Student: The target is a DUF503 domain-containing protein from Gammaproteobacteria. Its site is mostly helical, with adjoining strands and loops, and the binder is an antibody Fv.

Target sequence: MSDHTFCMTLLIIELLIPHAQSLKDKRSGLRGLKDRIRSRFNASVAEVGYQDKWQRSVLAVSLVSSDKRQLESNVARIRRLCAEATDLEIVSIAQEWL

Starting antibody: VH: QVQLVQSGAEVKKPGASVKVSCKGSGYTSISQFMHWVRQAPGQRLEWIGEISPRLGYTRYNQKFKGRVTLTVDISASTAYMELSSLRSEDTAVYYCARLDSIIGSLDIWGQGTLVTVSS VL: DVVMTQSPLSLPVTPGEPASISCRSSQSLLQDGGNNLLNWYLQKPGQSPQLLIYGASNRASGVPDRFSGSGSGTDFTLKISRVEAEDVGVYYCMQAFQVPDTFGQGTKVEIK

In silico complex, binder last:
């Protein structure tokens, strides 16, 4: 079937935005993290849960490469980026290989 | 100014355990990523592992898996590395270091803790 | 594990002369997007390692401009344009691309 080597991985990031008082506050609180992940890692990022809640969100982050080592390195760097996002509370980061 | 201050030198017998502490002070939180590295006499630096208590995440160099445990006491601003079943080959200076995720490197290092394992 | 190989392992220098240290990795350290996950450290006698260069070529804060890093992929170089007495110590390259992070053997720079 596939004559081409590729790997795909998905991160599911559940987080809180503890001081959000509106959906606008929520969008502002998430925007920096989403933009940094998207631009630094050439990743696709979407909010996939709790879109109607001010203080909760789930982000899906997908990455593809021909080299599994690239994905493992990028996932490690995304975890480190999330650890420094002090304006958010990170509830969990789950990873699946696809 | 950010500082990492480690516990003092230890002398241990083979088979014992050692727990080295690393206290953060000043501006920097230790709840992010903390790394541990060692250097045996005359040898290269050797990475032991990393921990983020904020993420509930640890990763170990496979060489030390089963013998090393990394923990952080956030309220005390202190990271710990415990190494069990000590051997003479574990004699080394043990360092804690903080990762700066922007530059992707260990930019702040503790002063080191000499652990000597002898009979 | 990614093997890091430095040369030379010993580098006696005359003050004021240039110095060059080579580091080679067993695998490419170049991330998609162009970043090389290669760092250089100096360990002065009796001290903890200190960061000199990150991302192969970027000087860390407070590092004099006589230090420069270059290279990409598997081959990297640290240069000191004019060695000073305070530059003595052991220089290490380190890869942060793949767990476990690994260091080169070190290059001992000393005044001859």
């Amino acid at each position: 079937m596939s004559d081409h080597t590729f790997c795909m991985t998905l991160l599911i990031i559940e987080l809180l935005i503890p001081h959000a008082q509106s959906l606008k506050d929520k969008r502002s609180g998430l925007r920096g993290l989403k933009d940094r992940i998207r631009s630094r890692f050439n990743a696709s990022v979407a909010e996939v849960g709790y879109q109607d809640k001010w203080q909760r969100s789930v982000l899906a982050v997908s990455l593809v490469s021909s080299d599994k080592r690239q994905l493992e390195s990028n996932v490690a760097r995304i975890r480190r980026l999330c650890a420094e996002a002090t304006d958010l509370e990170i509830v969990s980061i789950a990873q699946e290989w696809l | 100014q950010v500082q990492l201050v480690q516990s003092g030198a230890e002398v241990k017998k083979p088979g014992a355990s050692v727990k080295v502490s690393c206290k953060g002070s000043g501006y920097t939180s230790i709840s992010q990523f903390m790394h541990w590295v060692r250097q045996a006499p005359g040898q290269r630096l050797e990475w032991i592992g990393e921990i983020s208590p904020r993420l509930g995440y640890t990763r170990y160099n496979q060489k030390f898996k089963g013998r090393v445990t990394l923990t952080v006491d956030i309220s005390a601003s202190t990271a710990y590395m415990e190494l069990s079943s000590l051997r003479s080959e574990d004699t080394a200076v043990y360092y804690c270091a903080r990762l700066d995720s922007i530059i992707g490197s260990l930019d702040i290092w503790g002063q080191g803790t000499l652990v000597t394992v002898s009979s | 594990d990614v093997v890091m190989t430095q040369s030379p392992l010993s580098l006696p220098v005359t003050p004021g002369e240039p110095a060059s240290i080579s580091c080679r990795s067993s695998q490419s350290l170049l991330q998609d997007g162009g970043n090389n996950l290669l760092n250089w450290y100096l360990q002065k006698p009796g001290q903890s390692p200190q960061l000199l260069i990150y991302g192969a070529s970027n000087r860390a804060s407070g590092v004099p401009d006589r230090f420069s890093g270059s290279g990409s992929g598997t081959d990297f170089t640290l240069k000191i344009s004019r060695v000073e007495a305070e530059d003595v110590g052991v220089y290490y390259c380190m890869q942060a691309f793949q767990v476990p992070d690994t260091f080169g053997q070190g290059t001992k720079v000393e005044i001859k």

How should I read the comparisons?

Tutor: Every verdict on binding comes from a prediction of the interface, so structures and outcomes alike are computed, not measured. Antibody residues are marked heavy or light and numbered sequentially along each chain; unmarked residues are the target's. Each mutant is compared with the working design, the best so far.

Student: Heavy E50, in CDR-H2, forms a salt bridge with R80. Is the binder improved by heavy E50R?

Tutor: It appears not; predicted binding worsens sharply. No reliable pose emerges, but reversing the charge probably turns attraction to R80 into repulsion.

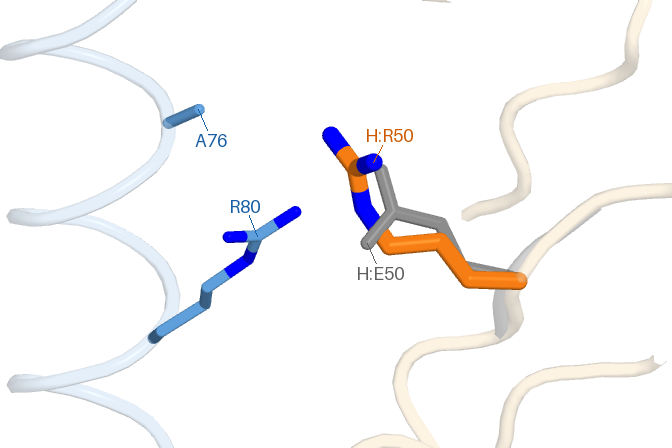
Heavy E50R is laid onto the earlier pose, with the old side chain gray, the new one orange, and target A76 and R80 blue. The close-ups each come from a single predicted structure, whose polar contacts are dashed; the description keeps to bonds found in a majority of the models.

Student: Light S28, in CDR-L1, grazes R69. If we swap in light S28Y, does the binder hold on any differently?

Tutor: Yes, it is predicted to lose some hold. Tyrosine may be too bulky here, though the pose is too uncertain to tell.

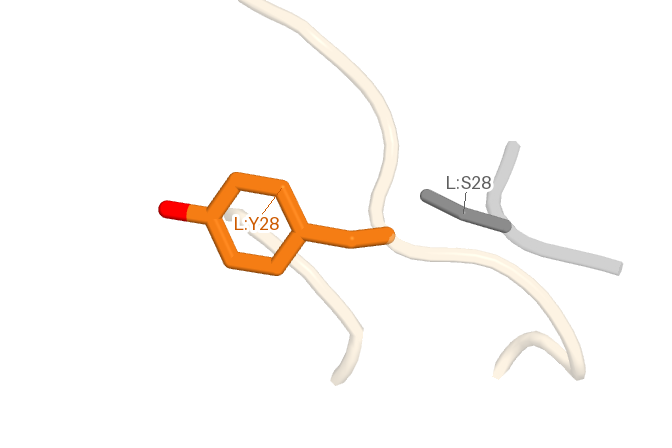
Light S28Y is shown with no target residue near enough to draw.

Student: Heavy S52, in CDR-H2, just brushes A83. In what direction, if any, would heavy S52M move binding?

Tutor: Downward, by prediction, with no dependable pose. Perhaps the space that holds a small serine cannot take a long methionine.

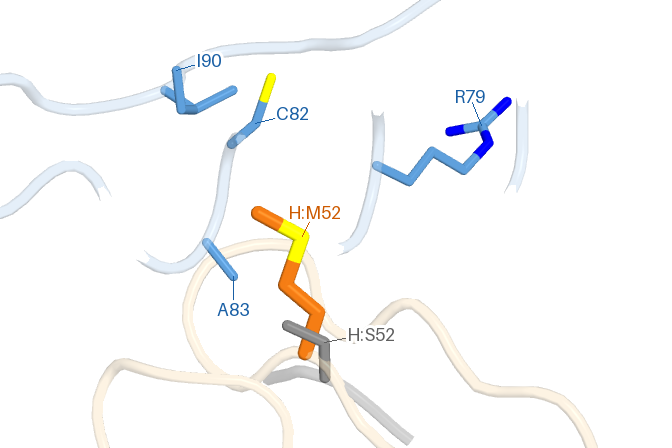
Heavy S52M is shown with target R79, C82, A83 and I90.

Student: Heavy L55, in the same loop, rests against R79, A83, I90 and I93. With heavy L55W, would the complex be more or less stable?

Tutor: Less stable, as modelled. Its placement is unresolved, but tryptophan plausibly overfills this largely hydrophobic patch.

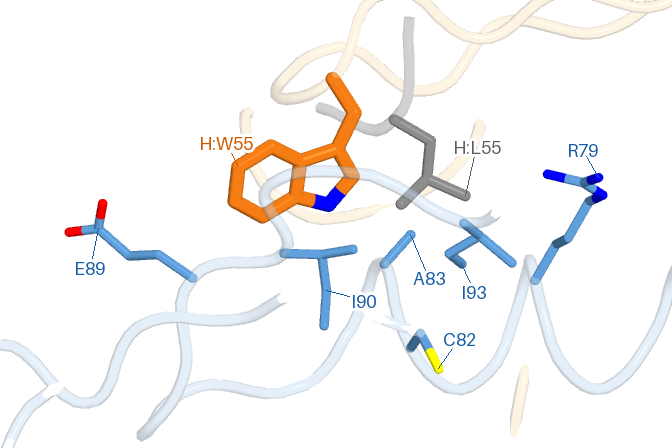
Heavy L55W appears among target R79, A83, I90 and I93.

Student: Heavy I102, in CDR-H3, has no lasting target contact. What is the expected affinity change for heavy I102E?

Tutor: A predicted increase. The glutamate forms salt bridges with R36 and R40, apparently using positive charges that isoleucine cannot pair with. This mutant becomes the working design.

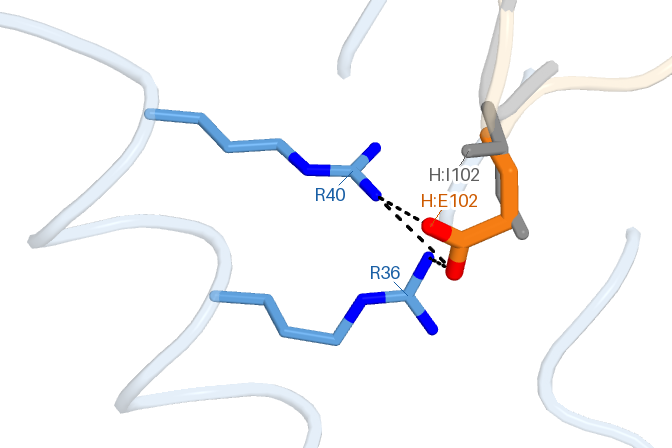
Heavy I102E is shown with target R36 and R40.

Student: Light Q31, in CDR-L1, hydrogen-bonds to S73, N74 and R77, and leans on R77. I'm worried light Q31D might wreck binding. Should I be?

Tutor: No, it is predicted to enhance it. Aspartate stays against R77 and makes a salt bridge with it, which seems to outweigh the lost hydrogen bonds. Light D32 also trades its hydrogen bond to S65 for one to N74. The mutation is carried forward.

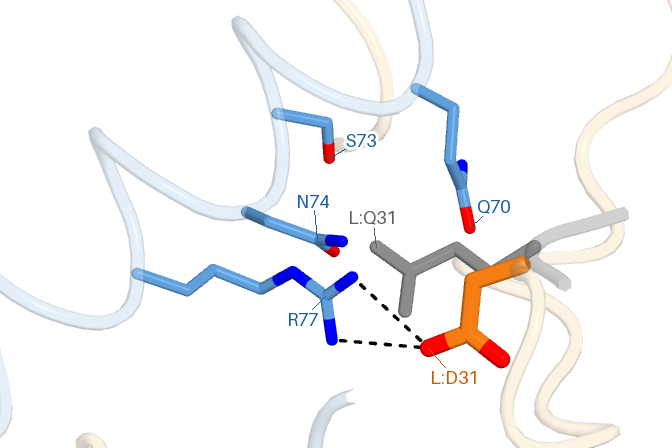
Light Q31D appears with target Q70, S73, N74 and R77.

Student: Light D32 now bonds to N74 and lies against Q70, with a backbone hydrogen bond there too. Is the binder improved by light D32G?

Tutor: It appears not; computed binding worsens. Glycine instead makes a backbone-to-backbone hydrogen bond with R40, and contacts shift elsewhere: light D1 pairs with R69, while heavy R54 loses its bond to the C82 backbone. The aspartate may help keep the antibody seated.

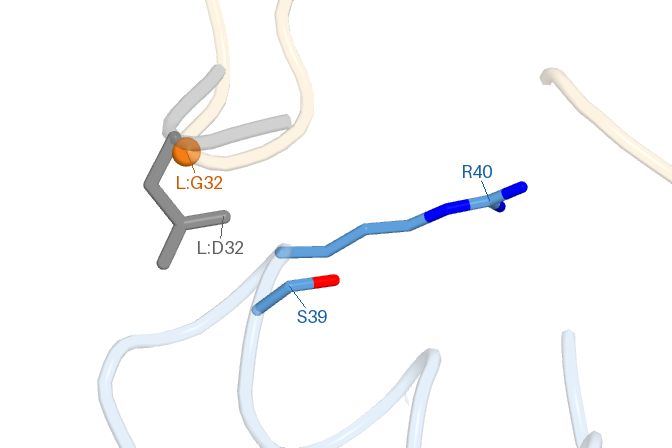
Light D32G is shown near target S39 and R40, with the old binder laid onto the new pose.

Student: If light D32T replaces that same aspartate at Q70 and N74, does the hold change?

Tutor: Yes, the predicted hold weakens. Threonine bonds to the F41 backbone instead, and light Q27 loses its hydrogen bond to R69, although light D101 gains a salt bridge with R80. Both replacements give up Q70 and N74, suggesting those contacts matter.

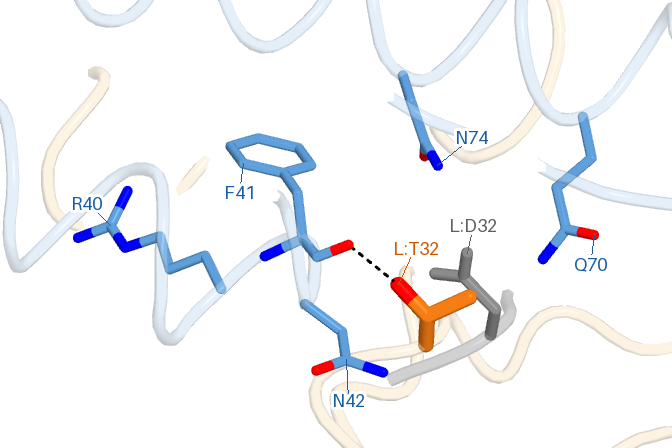
Light D32T appears with target R40, F41, N42, Q70 and N74.

Student: Heavy G104, in CDR-H3, makes no consistent contact. Which way, if any, would heavy G104D move binding?

Tutor: Upward, in the prediction. Aspartate lies against R77 and forms salt bridges with R40 and R77, so matching charge is again the likely reason. Light D32 also meets N42, while light Q27 stops packing against R69. The working design takes this mutation.

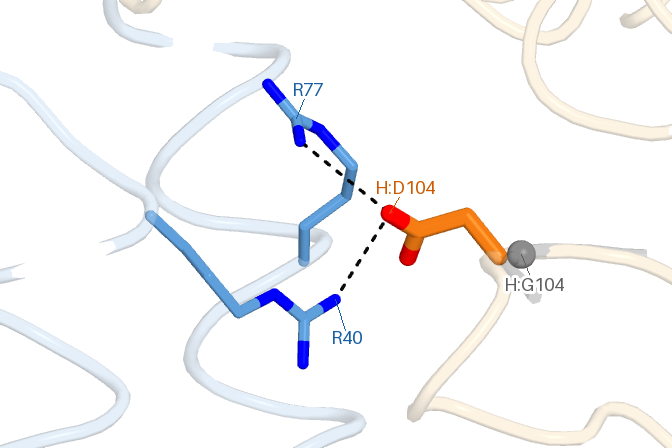
Heavy G104D is shown with target R40 and R77.

Student: Nearby, heavy S101 nestles against R80, L81 and E84. Its backbone hydrogen-bonds to R40 and E84, and its side chain to E84. Would heavy S101Y make the complex more or less stable?

Tutor: Far less stable, as computed. Tyrosine retains only packing against E84, and new bonds elsewhere do not compensate. The ring probably cannot fit where serine makes its close polar contacts.

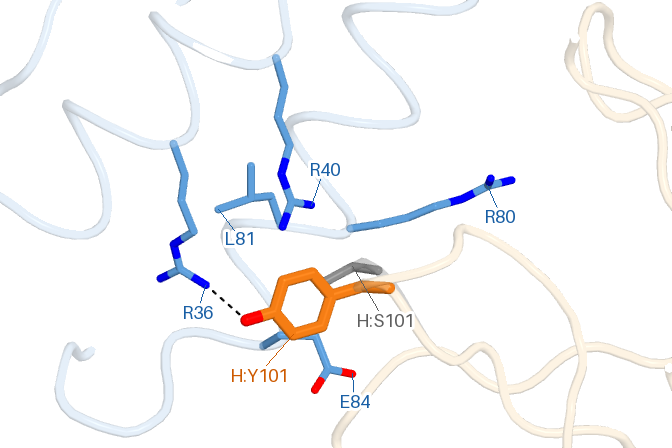
Heavy S101Y appears among target R36, R40, R80, L81 and E84.

Student: Heavy Q32, in CDR-H1, rests on E84. What affinity change is expected for heavy Q32H?

Tutor: An increase is expected. Histidine keeps the packing and adds a hydrogen bond to E84, which likely explains the gain. It joins the working design.

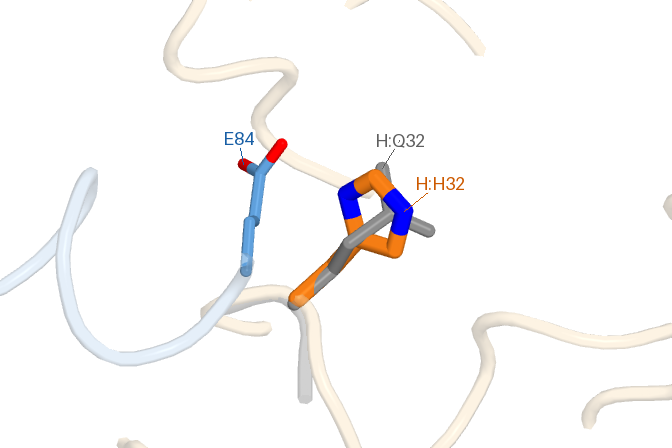
Heavy Q32H is shown beside target E84.

Student: Light N35, in CDR-L1, only skims R40 and R77. Should I worry that light N35Y might wreck binding?

Tutor: No, it seems to leave predicted binding alone. Tyrosine hardly reaches R77, and new contacts from other light residues to R69 bring no evident benefit. Light N35 stays.

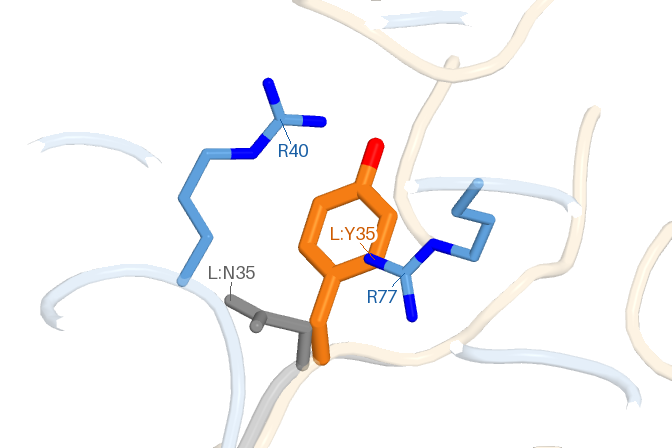
Light N35Y appears with target R40 and R77.

Student: Heavy D100, in CDR-H3, sits near E84, another negative charge. Is the binder improved by heavy D100R?

Tutor: It appears not; predicted binding is about the same. Arginine merely grazes E84, while heavy S101 loses its packing there and heavy E102 its bridge to R36. Those losses may cancel any relief from repulsion. The mutation is left out.

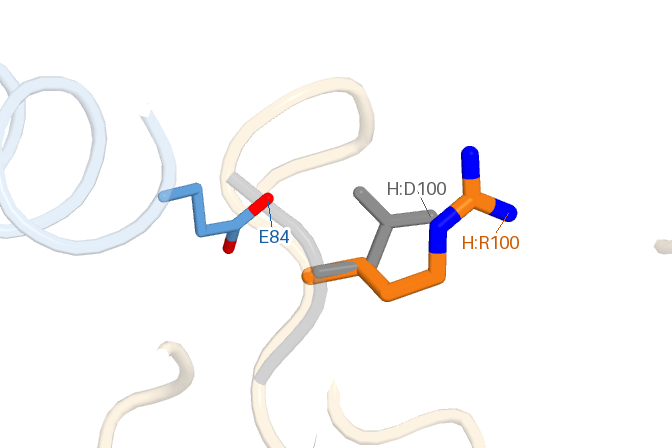
Heavy D100R is shown beside target E84.

Student: Heavy E102 pairs with R36 and R40. If we swap in heavy E102D, does the binder hold on differently?

Tutor: Not really; the modelled hold is much as before. The shorter acid bridges only to R40, suggesting that R36 is dispensable as a partner. The working design keeps glutamate.

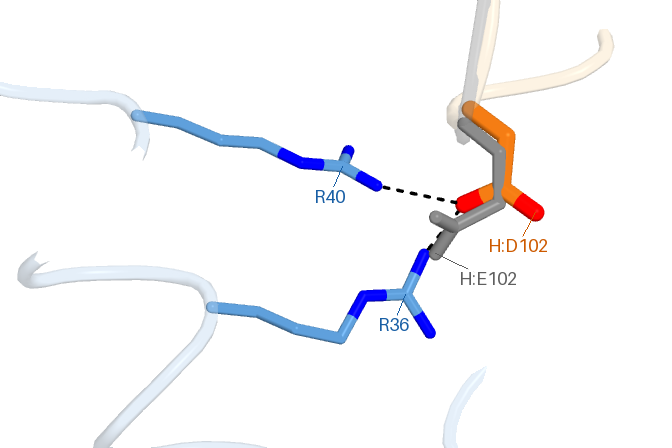
Heavy E102D appears with target R36 and R40.

Student: Heavy F33, in CDR-H1, lies across R79, R80 and A83. In what direction, if any, would heavy F33V move binding?

Tutor: Steeply downward, by prediction. Valine reaches only R80, and heavy L55 loses touch with I93. The broad ring probably both covers this helical surface and supports neighboring packing.

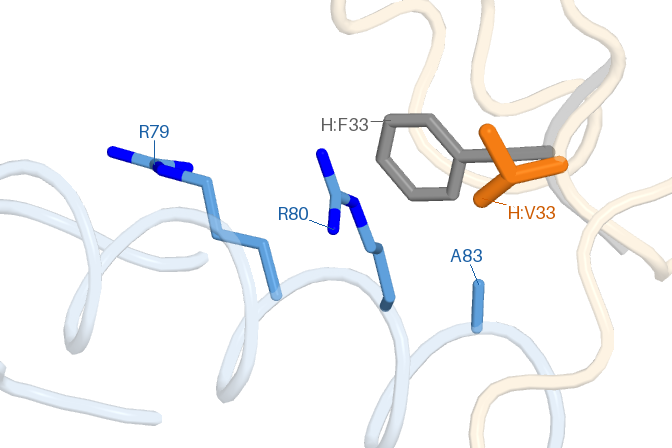
Heavy F33V is shown with target R79, R80 and A83.

Student: Heavy L55 still meets R79, A83, I90 and I93 in the working design. Would heavy L55I leave the complex more or less stable?

Tutor: About equally stable, as modelled. Isoleucine keeps all but I93. Given the tryptophan result, a moderate hydrophobic size seems to matter more than exact shape. Leucine remains.

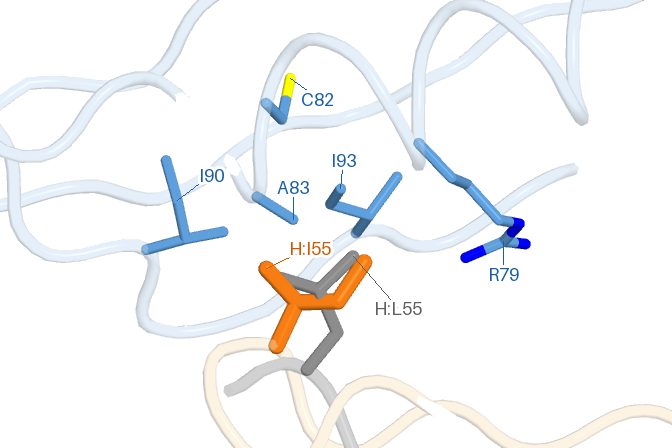
Heavy L55I appears among target R79, A83, I90 and I93.

Student: Light L37, in CDR-L1, leans on R77. What is the expected affinity change for light L37Y?

Tutor: A predicted decrease. Tyrosine still touches R77, but light D31 loses its salt bridge there and light D32 its backbone bond to Q70. Despite new bonds elsewhere, the larger ring probably unsettles this loop.

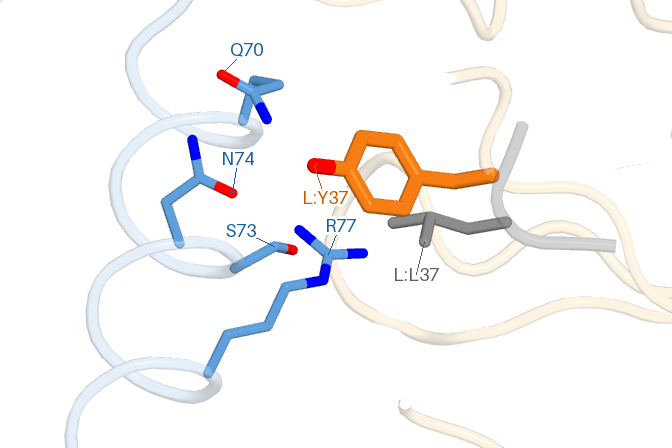
Light L37Y is shown with target Q70, S73, N74 and R77.

Student: Which design comes out best overall?

Tutor: The one carrying heavy Q32H+I102E+G104D and light Q31D. It is predicted to bind far better than the start, with a confidently modelled interface.

Its sequence: VH: QVQLVQSGAEVKKPGASVKVSCKGSGYTSISHFMHWVRQAPGQRLEWIGEISPRLGYTRYNQKFKGRVTLTVDISASTAYMELSSLRSEDTAVYYCARLDSEIDSLDIWGQGTLVTVSS VL: DVVMTQSPLSLPVTPGEPASISCRSSQSLLDDGGNNLLNWYLQKPGQSPQLLIYGASNRASGVPDRFSGSGSGTDFTLKISRVEAEDVGVYYCMQAFQVPDTFGQGTKVEIK

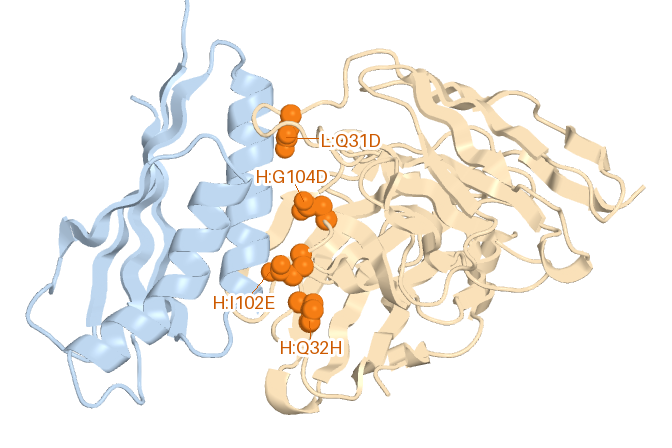
The whole final complex shows the target in pale blue, the binder in pale orange, and side chains that differ from the start as orange spheres.

Student: So what does this target want from a binder?

Tutor: The predictions favor acids facing its arginines: heavy E50 at R80, glutamate or aspartate at heavy 102 near R40, and heavy D104 and light D31 at R77. Around E84, they favor hydrogen bonds from a small heavy S101 and from heavy H32, while light D32 suits Q70 and N74.

For packing, they favor the aromatic heavy F33 over R79, R80 and A83, and leucine or isoleucine at heavy 55 beside I90. Heavy R54 also bonds to the target backbone around A83, though no mutant tests it.

They argue against a positive charge at heavy 50, shrinking heavy F33, replacing light D32 with glycine or threonine, and adding bulk at heavy 52, 55 or 101 or at light 28 or 37.